Mutational analysis of a minibinder against Proteophosphoglycan

Target, Proteophosphoglycan: MQLERILSGIAPLAERPPIAQWAPELSGDMDLVIQRDGQWVHEGTAFSRYELVQLFARILRREADGDHYLVTPVEKWRIRVEDCAFLVVAAEFKGGAWILTTNVGEQVTLGAEHQLSVTPTPAGEWVPEVDLPHGVAARLGRNVFYQLAEQGEVRHQPDGNWLGLESDGHWQPLGRVDEGQECS

Starting binder: MTEKEKRGAEFIKFYDNLDDMSEEEKQEVAQENELYLIQLIFDLFKGKITFEEFEEKVKKLRQ

Predicted complex (target, then binder):
């Protein structure tokens, strides 16, 4: 009962482990892949439980070498990430700002501290991403992109015309719209 | 004490202490159980324990 309260999913009020404080030696490579669609695949088999993805997401970081690691106080395992570690699956406009929600339930507010960057995916598509704590990032999902684009406007910038929108008083780029280009 | 008795005593002590703890102490205890669960999963992935052993240990943790 009380243990169920402690272990019952990722509660919004539960603090994340202090993974930045942990510096174990590399234990090795784990055959675990975060695919472009947000699935976590261990030795060719996808995690069937969302709670396992959420649990591991809380100990995931990207280090200065560009690699992603699952980290505990005593172990560090390198894993593979095909694009971004997370996906943005929902967006809500509230209080003058867009609040994004990831596929692991993390929320980030677009504004001065977190802004969209339009970067290429492995497939060569130019799609917004947002940086998150511990060096990881979330790629904007297609439905969220269209949702934001419907609220967007085109602005002329020194490097061309950009579709984007305001959040907390800060411009958020979604993509270029010059010369028939979509989001580049 | 046997290893089994030690784990049982620690588990009971964990439950008994939750209601008397500050919010900071509750967060530290919850974090330790989360890390233990992660370690069990790592042990399963490494083949140190079977899936049946994993299920049994998780069941004890969730009670």

All structures and outcomes came from computational prediction, and none was measured in an assay.

Step 1. Q27H+K46Y changed two residues in binder helix 2. Gln27 had contacted target Glu15, while Lys46 had formed a salt bridge with target Glu75 and lain against Trp77. Predicted binding after these mutations was weaker. The variant could not be placed reliably on the target, so neither mutation could be singled out, and the starting design remained the incumbent.

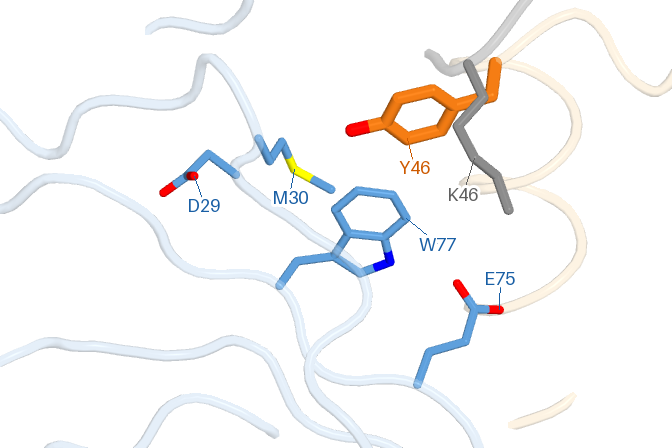
K46Y near target Asp29, Met30, Glu75 and Trp77, with the old side chain gray, the new one orange and target residues blue. Dashes in these pictures mark polar contacts in a single prediction; the discussion ignores those that don't recur across predictions.

Step 2. Q31I+E34Q replaced helix 2 residues that had touched target Pro17 (Gln31) and target Leu55 and Arg58 (Glu34, salt-bridged to the arginine). Following the change, the binder was predicted to bind more strongly, and both mutations were kept. Ile31 still met target Pro17, plausibly suiting its nonpolar ring better. Gln34 retained target Leu55 but lost Arg58, suggesting that the bridge was dispensable.

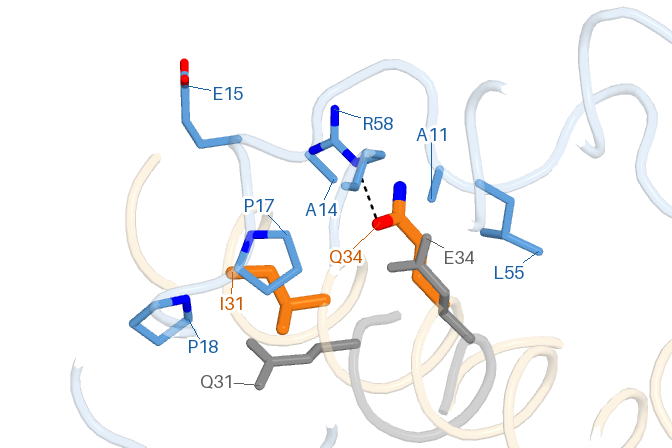
Q31I and E34Q with target Glu15, Pro17, Leu55 and Arg58.

Step 3. R7F+F51E altered Arg7 in helix 1, which had no stable target contact, and Phe51 in helix 3, which rested on target Gln2. Per the model, the pair probably raised affinity, and it became the incumbent. Phe7 made no persistent contact, and Glu51 only grazed target Met1 and Ile6. The benefit may have been indirect: binder Gln39 gained a hydrogen bond to target Thr72, and binder Phe45 reached target Leu3.

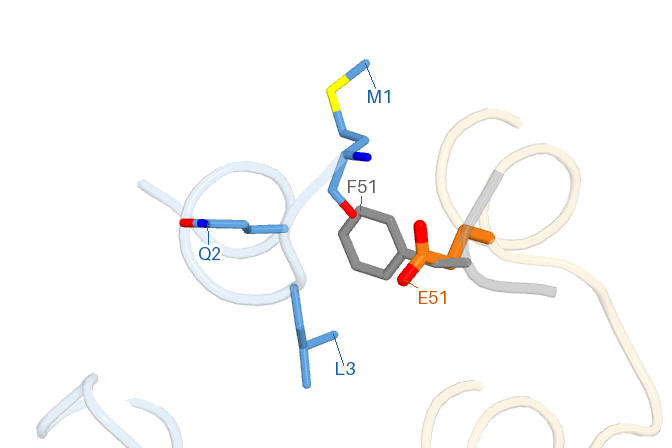
F51E beside target Met1, Gln2 and Leu3.

Step 4. A30Y+L37P changed helix 2 at Ala30, which skimmed target Leu13, and Leu37, which nestled against target Leu7, Ile10 and Leu55. Against the incumbent, the variant was predicted to bind far more weakly and was discarded. No reliable complex emerged. Proline probably disrupted the helix while removing a hydrophobic anchor, although the bulky tyrosine may have contributed.

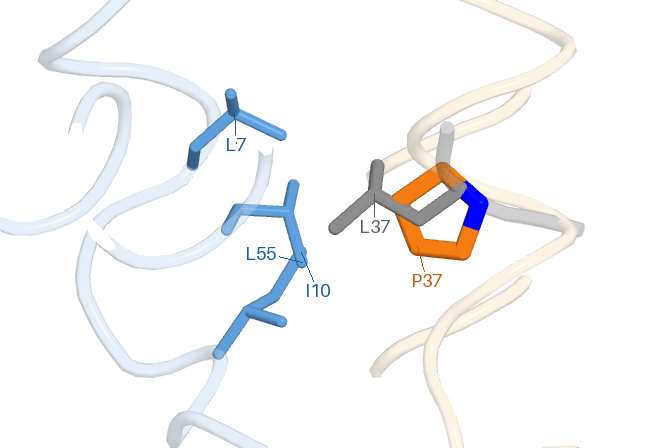
L37P with target Leu7, Ile10 and Leu55.

Step 5. L35I+E55G replaced Leu35 in helix 2, which touched target Trp22 and Pro73, and Glu55 in helix 3, which touched target Ile6. The prediction flagged little apparent change in affinity, and the incumbent stayed. Ile35 added target Pro17 and Thr72 to its partners, whereas Gly55 hardly reached target Ile6 and binder Lys46 lost its salt bridge. Gains and losses may have cancelled.

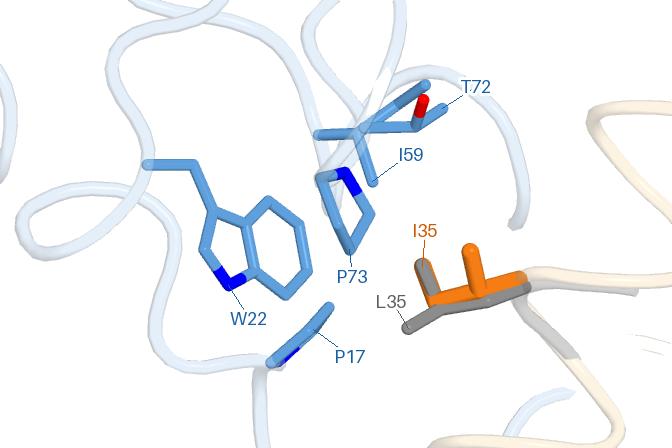
L35I among target Pro17, Trp22, Thr72 and Pro73.

Step 6. E3K+F45W+R62P spanned the binder. Glu3 had no lasting target contact, Phe45 in helix 2 sat among target Leu3, Met30, His42, Phe47 and Phe56, and loop residue Arg62 hydrogen-bonded to the backbone of target Ser8. Computed binding afterwards was stronger, and all three were carried forward. Trp45 kept those partners except Leu3, Lys3 and Pro62 made no stable contacts, and binder Gln39 gained a hydrogen bond to target Glu75. The larger ring may have filled this aromatic pocket better, but its effect was not isolated.

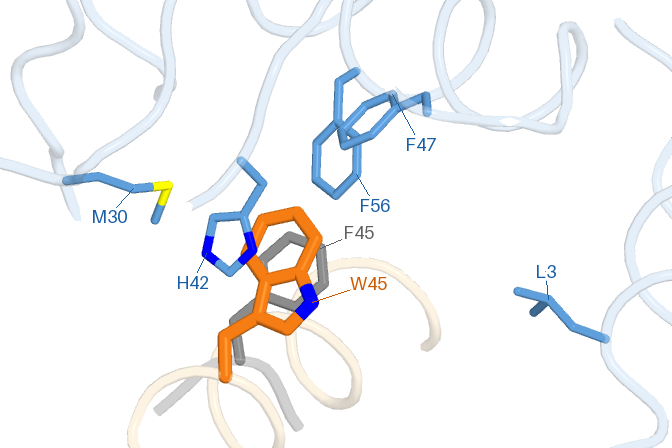
F45W among target Leu3, Met30, His42, Phe47 and Phe56.

Step 7. K26R+I41A changed helix 2 at Lys26, which was not engaged with the target, and Ile41, which leaned on target Phe56. Following these mutations, the binder was expected to bind more weakly, and they were dropped. Arg26 brushed target Leu13, and Ala41 still touched Phe56. Despite new contacts elsewhere, binder Gln34 lost target Leu55, binder Ile38 lost target Phe56, and binder Gln39 lost its hydrogen bond to target Thr72. The smaller side chain may have unsettled the helix's seating.

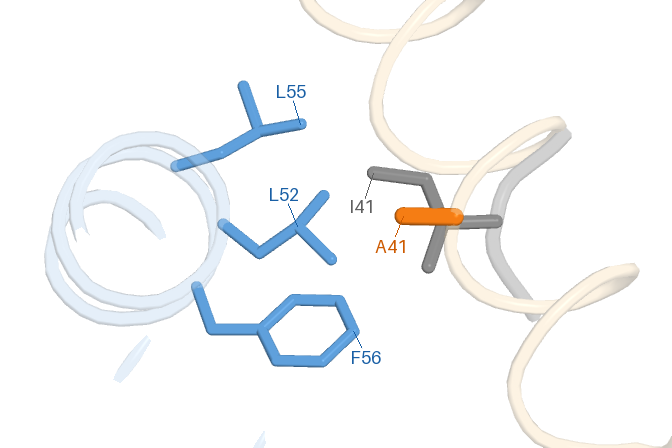
I41A near target Leu52, Leu55 and Phe56.

Step 8. Y15L+F54I replaced Tyr15 in helix 1, which lacked a regular target partner, and Phe54 in helix 3, which contacted target Met1 and Leu3. Per the model, affinity was probably about unchanged, and neither was retained. Leu15 remained unengaged, while Ile54 met target Ile6 instead, apparently trading one hydrophobic contact for another.

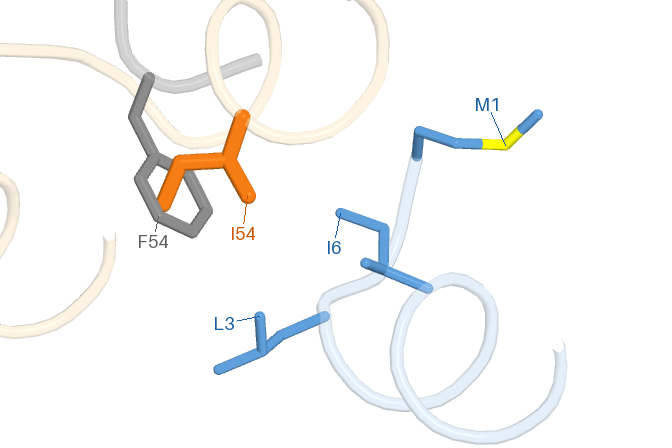
F54I with target Met1, Leu3 and Ile6.

Step 9. E5P+Q63E altered the binder's ends, where Glu5 had no stable target contact and Gln63 grazed target Gly9. Variant and incumbent were predicted to bind about equally, so the incumbent stood. Pro5 stayed unengaged and Glu63 brushed target Arg5. Binder Phe7 gained target Val74, while binder Gln39 packed less against target Thr72. Both mutated sites were probably too peripheral to matter much.

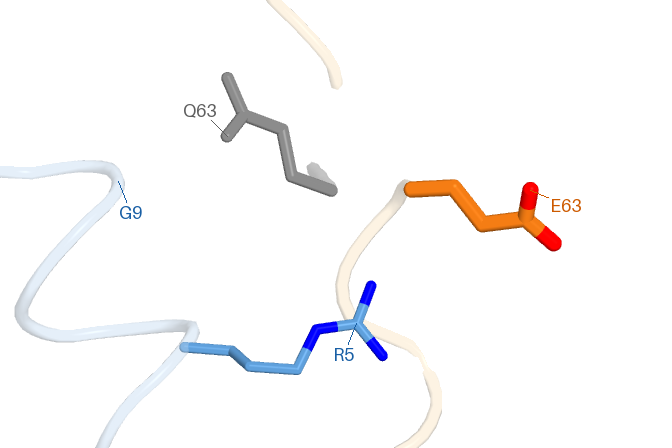
Q63E near target Arg5 and Gly9.

Step 10. Y15L+I38A combined the earlier mutation of the non-contacting Tyr15 with one at Ile38, in helix 2 against target Leu55, Phe56 and Ile59. The prediction flagged a likely affinity gain, and the variant became the incumbent. Leu15 again made no stable contact, and Ala38 only skimmed target Phe56 and Ile59. Binder Lys4 gained target Val74 and a salt bridge to Glu75, while binder Lys46 and Gln39 lost their bonds to that glutamate and binder Asp43 no longer crowded it with like charge. Less bulk may have let the binder settle differently, although I38A was never tested alone.

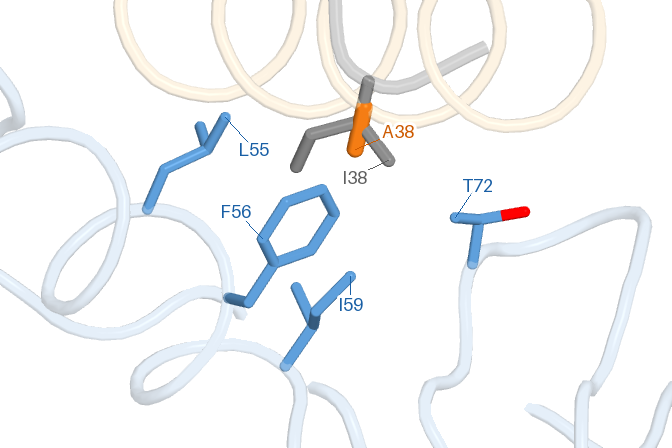
I38A with target Leu55, Phe56, Ile59 and Thr72.

Step 11. G8Y+K46Q replaced Gly8 in helix 1, which had no persistent target contact, and Lys46, which now hydrogen-bonded to the backbone of target Asp29 and touched Met30 and Trp77. Modelled binding after the change was weaker, and the pair was set aside. Tyr8 found no partner, and Gln46 kept only target Trp77. Binder Asp43 again approached target Glu75, so repulsion and the lost hydrogen bond may both have contributed.

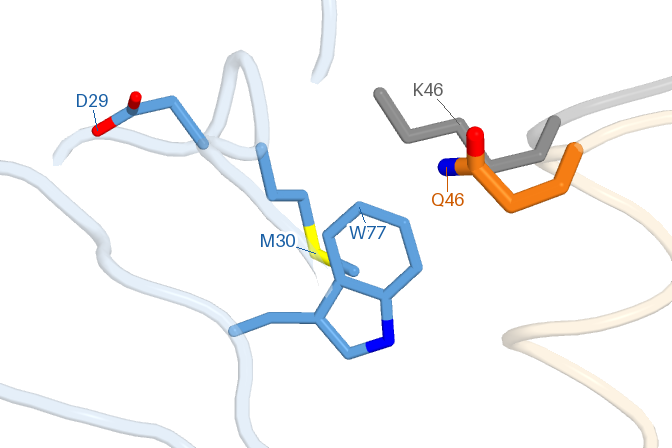
K46Q beside target Asp29, Met30 and Trp77.

Step 12. G8Y+V29A changed Gly8 again, along with Val29 in helix 2, which also lacked stable target contacts. Following these mutations, the binder was predicted to bind more weakly, and the incumbent stayed. Neither new residue engaged the target. As in step 11, binder Asp43 neared target Glu75, and binder Phe42 exchanged that glutamate for Thr72. The repetition suggested that Tyr8 acted indirectly, perhaps by altering the binder's own packing.

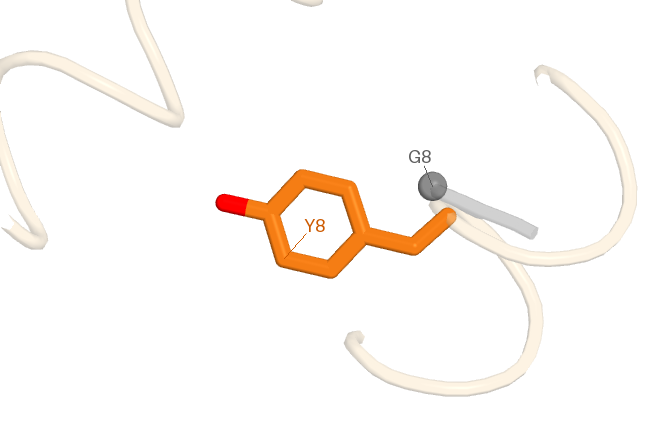
G8Y, with no target residue close enough to be drawn.

Step 13. A38R+I41A+F42Q changed three neighbors in helix 2. Ala38 had skimmed target Phe56 and Ile59, Ile41 had touched target Leu3 and Phe56, and Phe42 had sat among target Met30, Phe56, Leu70, Glu75 and Trp77. Per the model, affinity probably fell sharply, and the variant was discarded. Its placement was unreliable. Putting charged and polar groups on a largely hydrophobic surface, while shortening Ile41, was the likely cause.

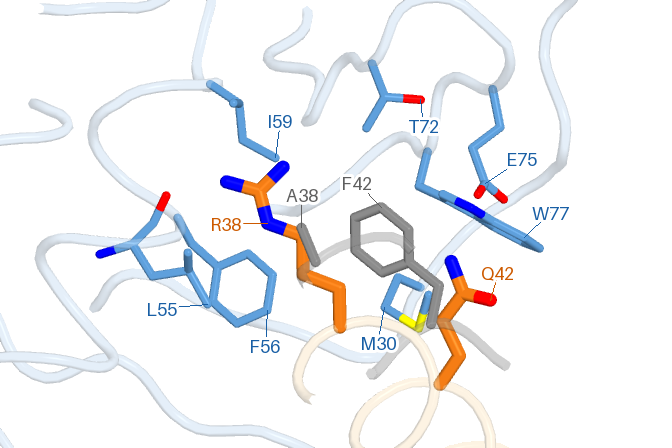
A38R and F42Q, with the variant overlaid on the earlier design's pose, near target Met30, Leu55, Phe56, Ile59 and Trp77.

Step 14. I41H+F42Y put more polar rings at two of those positions, both previously against target Phe56. Compared with the incumbent, the variant was predicted to bind far more weakly and was not kept. No dependable binding arrangement was found. Burying histidine or the tyrosine hydroxyl may have been costly, but their effects could not be separated.

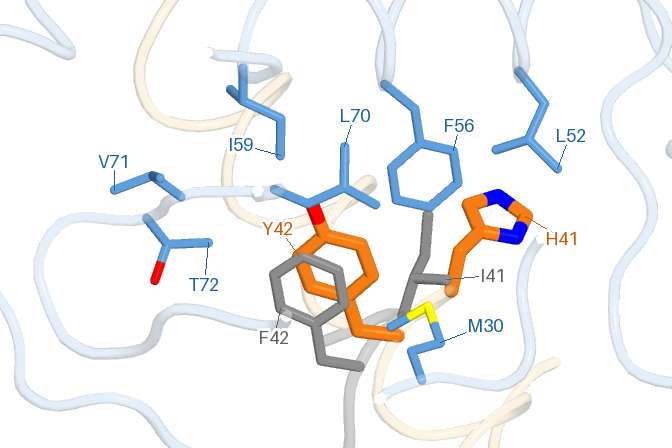
I41H and F42Y with target Met30, Leu52, Phe56, Ile59 and Leu70.

Step 15. A30I+I31K+F42M altered Ala30, which grazed target Leu13, Ile31, which rested on target Pro17, and Phe42 in its pocket. The prediction flagged a large likely affinity loss, and the incumbent was retained. The binder shifted. Ile30 pressed on target Leu13 and Lys31 still touched Pro17, but Met42 lost target Glu75 and Trp77, and binder Lys4 lost its contacts with target Val74 and Glu75. Flexible methionine may have been a poor substitute for a flat ring, although the other mutations could share responsibility.

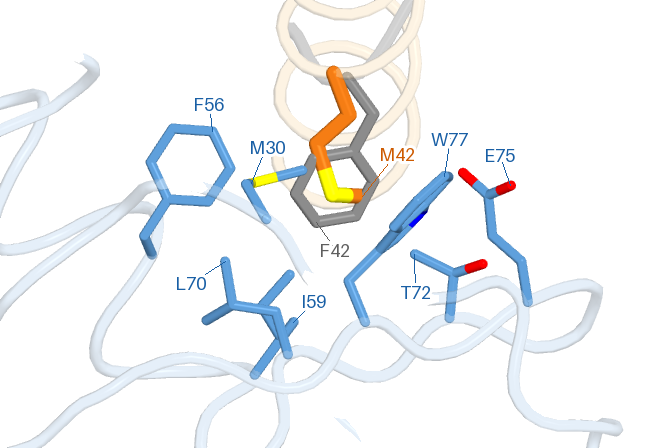
F42M among target Met30, Phe56, Leu70, Glu75 and Trp77.

The best design came from step 10 and carried E3K+R7F+Y15L+Q31I+E34Q+I38A+F45W+F51E+R62P. It was predicted to bind far more strongly than the starting design, with a confidently modelled interface.

Final binder: MTKKEKFGAEFIKFLDNLDDMSEEEKQEVAIENQLYLAQLIFDLWKGKITEEEFEEKVKKLPQ

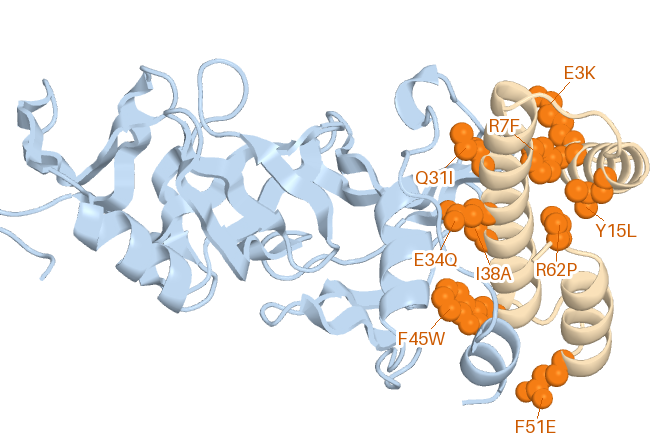
The final complex, with the target pale blue, the binder pale orange and side chains that differ from the start as orange spheres.

Overall, the predictions favored a hydrophobic face on binder helix 2. Phe42 and Trp45 supplied aromatic rings to the site around target Met30, Phe47, Phe56 and Trp77. Aliphatic Leu37 and Ile41 covered target Leu3, Leu7, Ile10, Leu55 and Phe56, with small Ala38 alongside, while Ile31 and Leu35 met target Pro17, Trp22 and Pro73. Helix 3 added contacts with target Leu3 and Ile6 through Phe54 and Val58.

The favored polar contacts surrounded this core: binder Lys4 with target Glu75, binder Gln39 with target Thr72, and binder Gln34 and Lys46 with the target backbone at Ala11 and Asp29, respectively. The predictions argued against proline within helix 2, tyrosine at binder position 8, arginine at 38, replacing Ile41, Phe42 or Lys46, and bringing an acidic side chain near target Glu75. Because mutations were always combined, these single-position preferences remained inferences.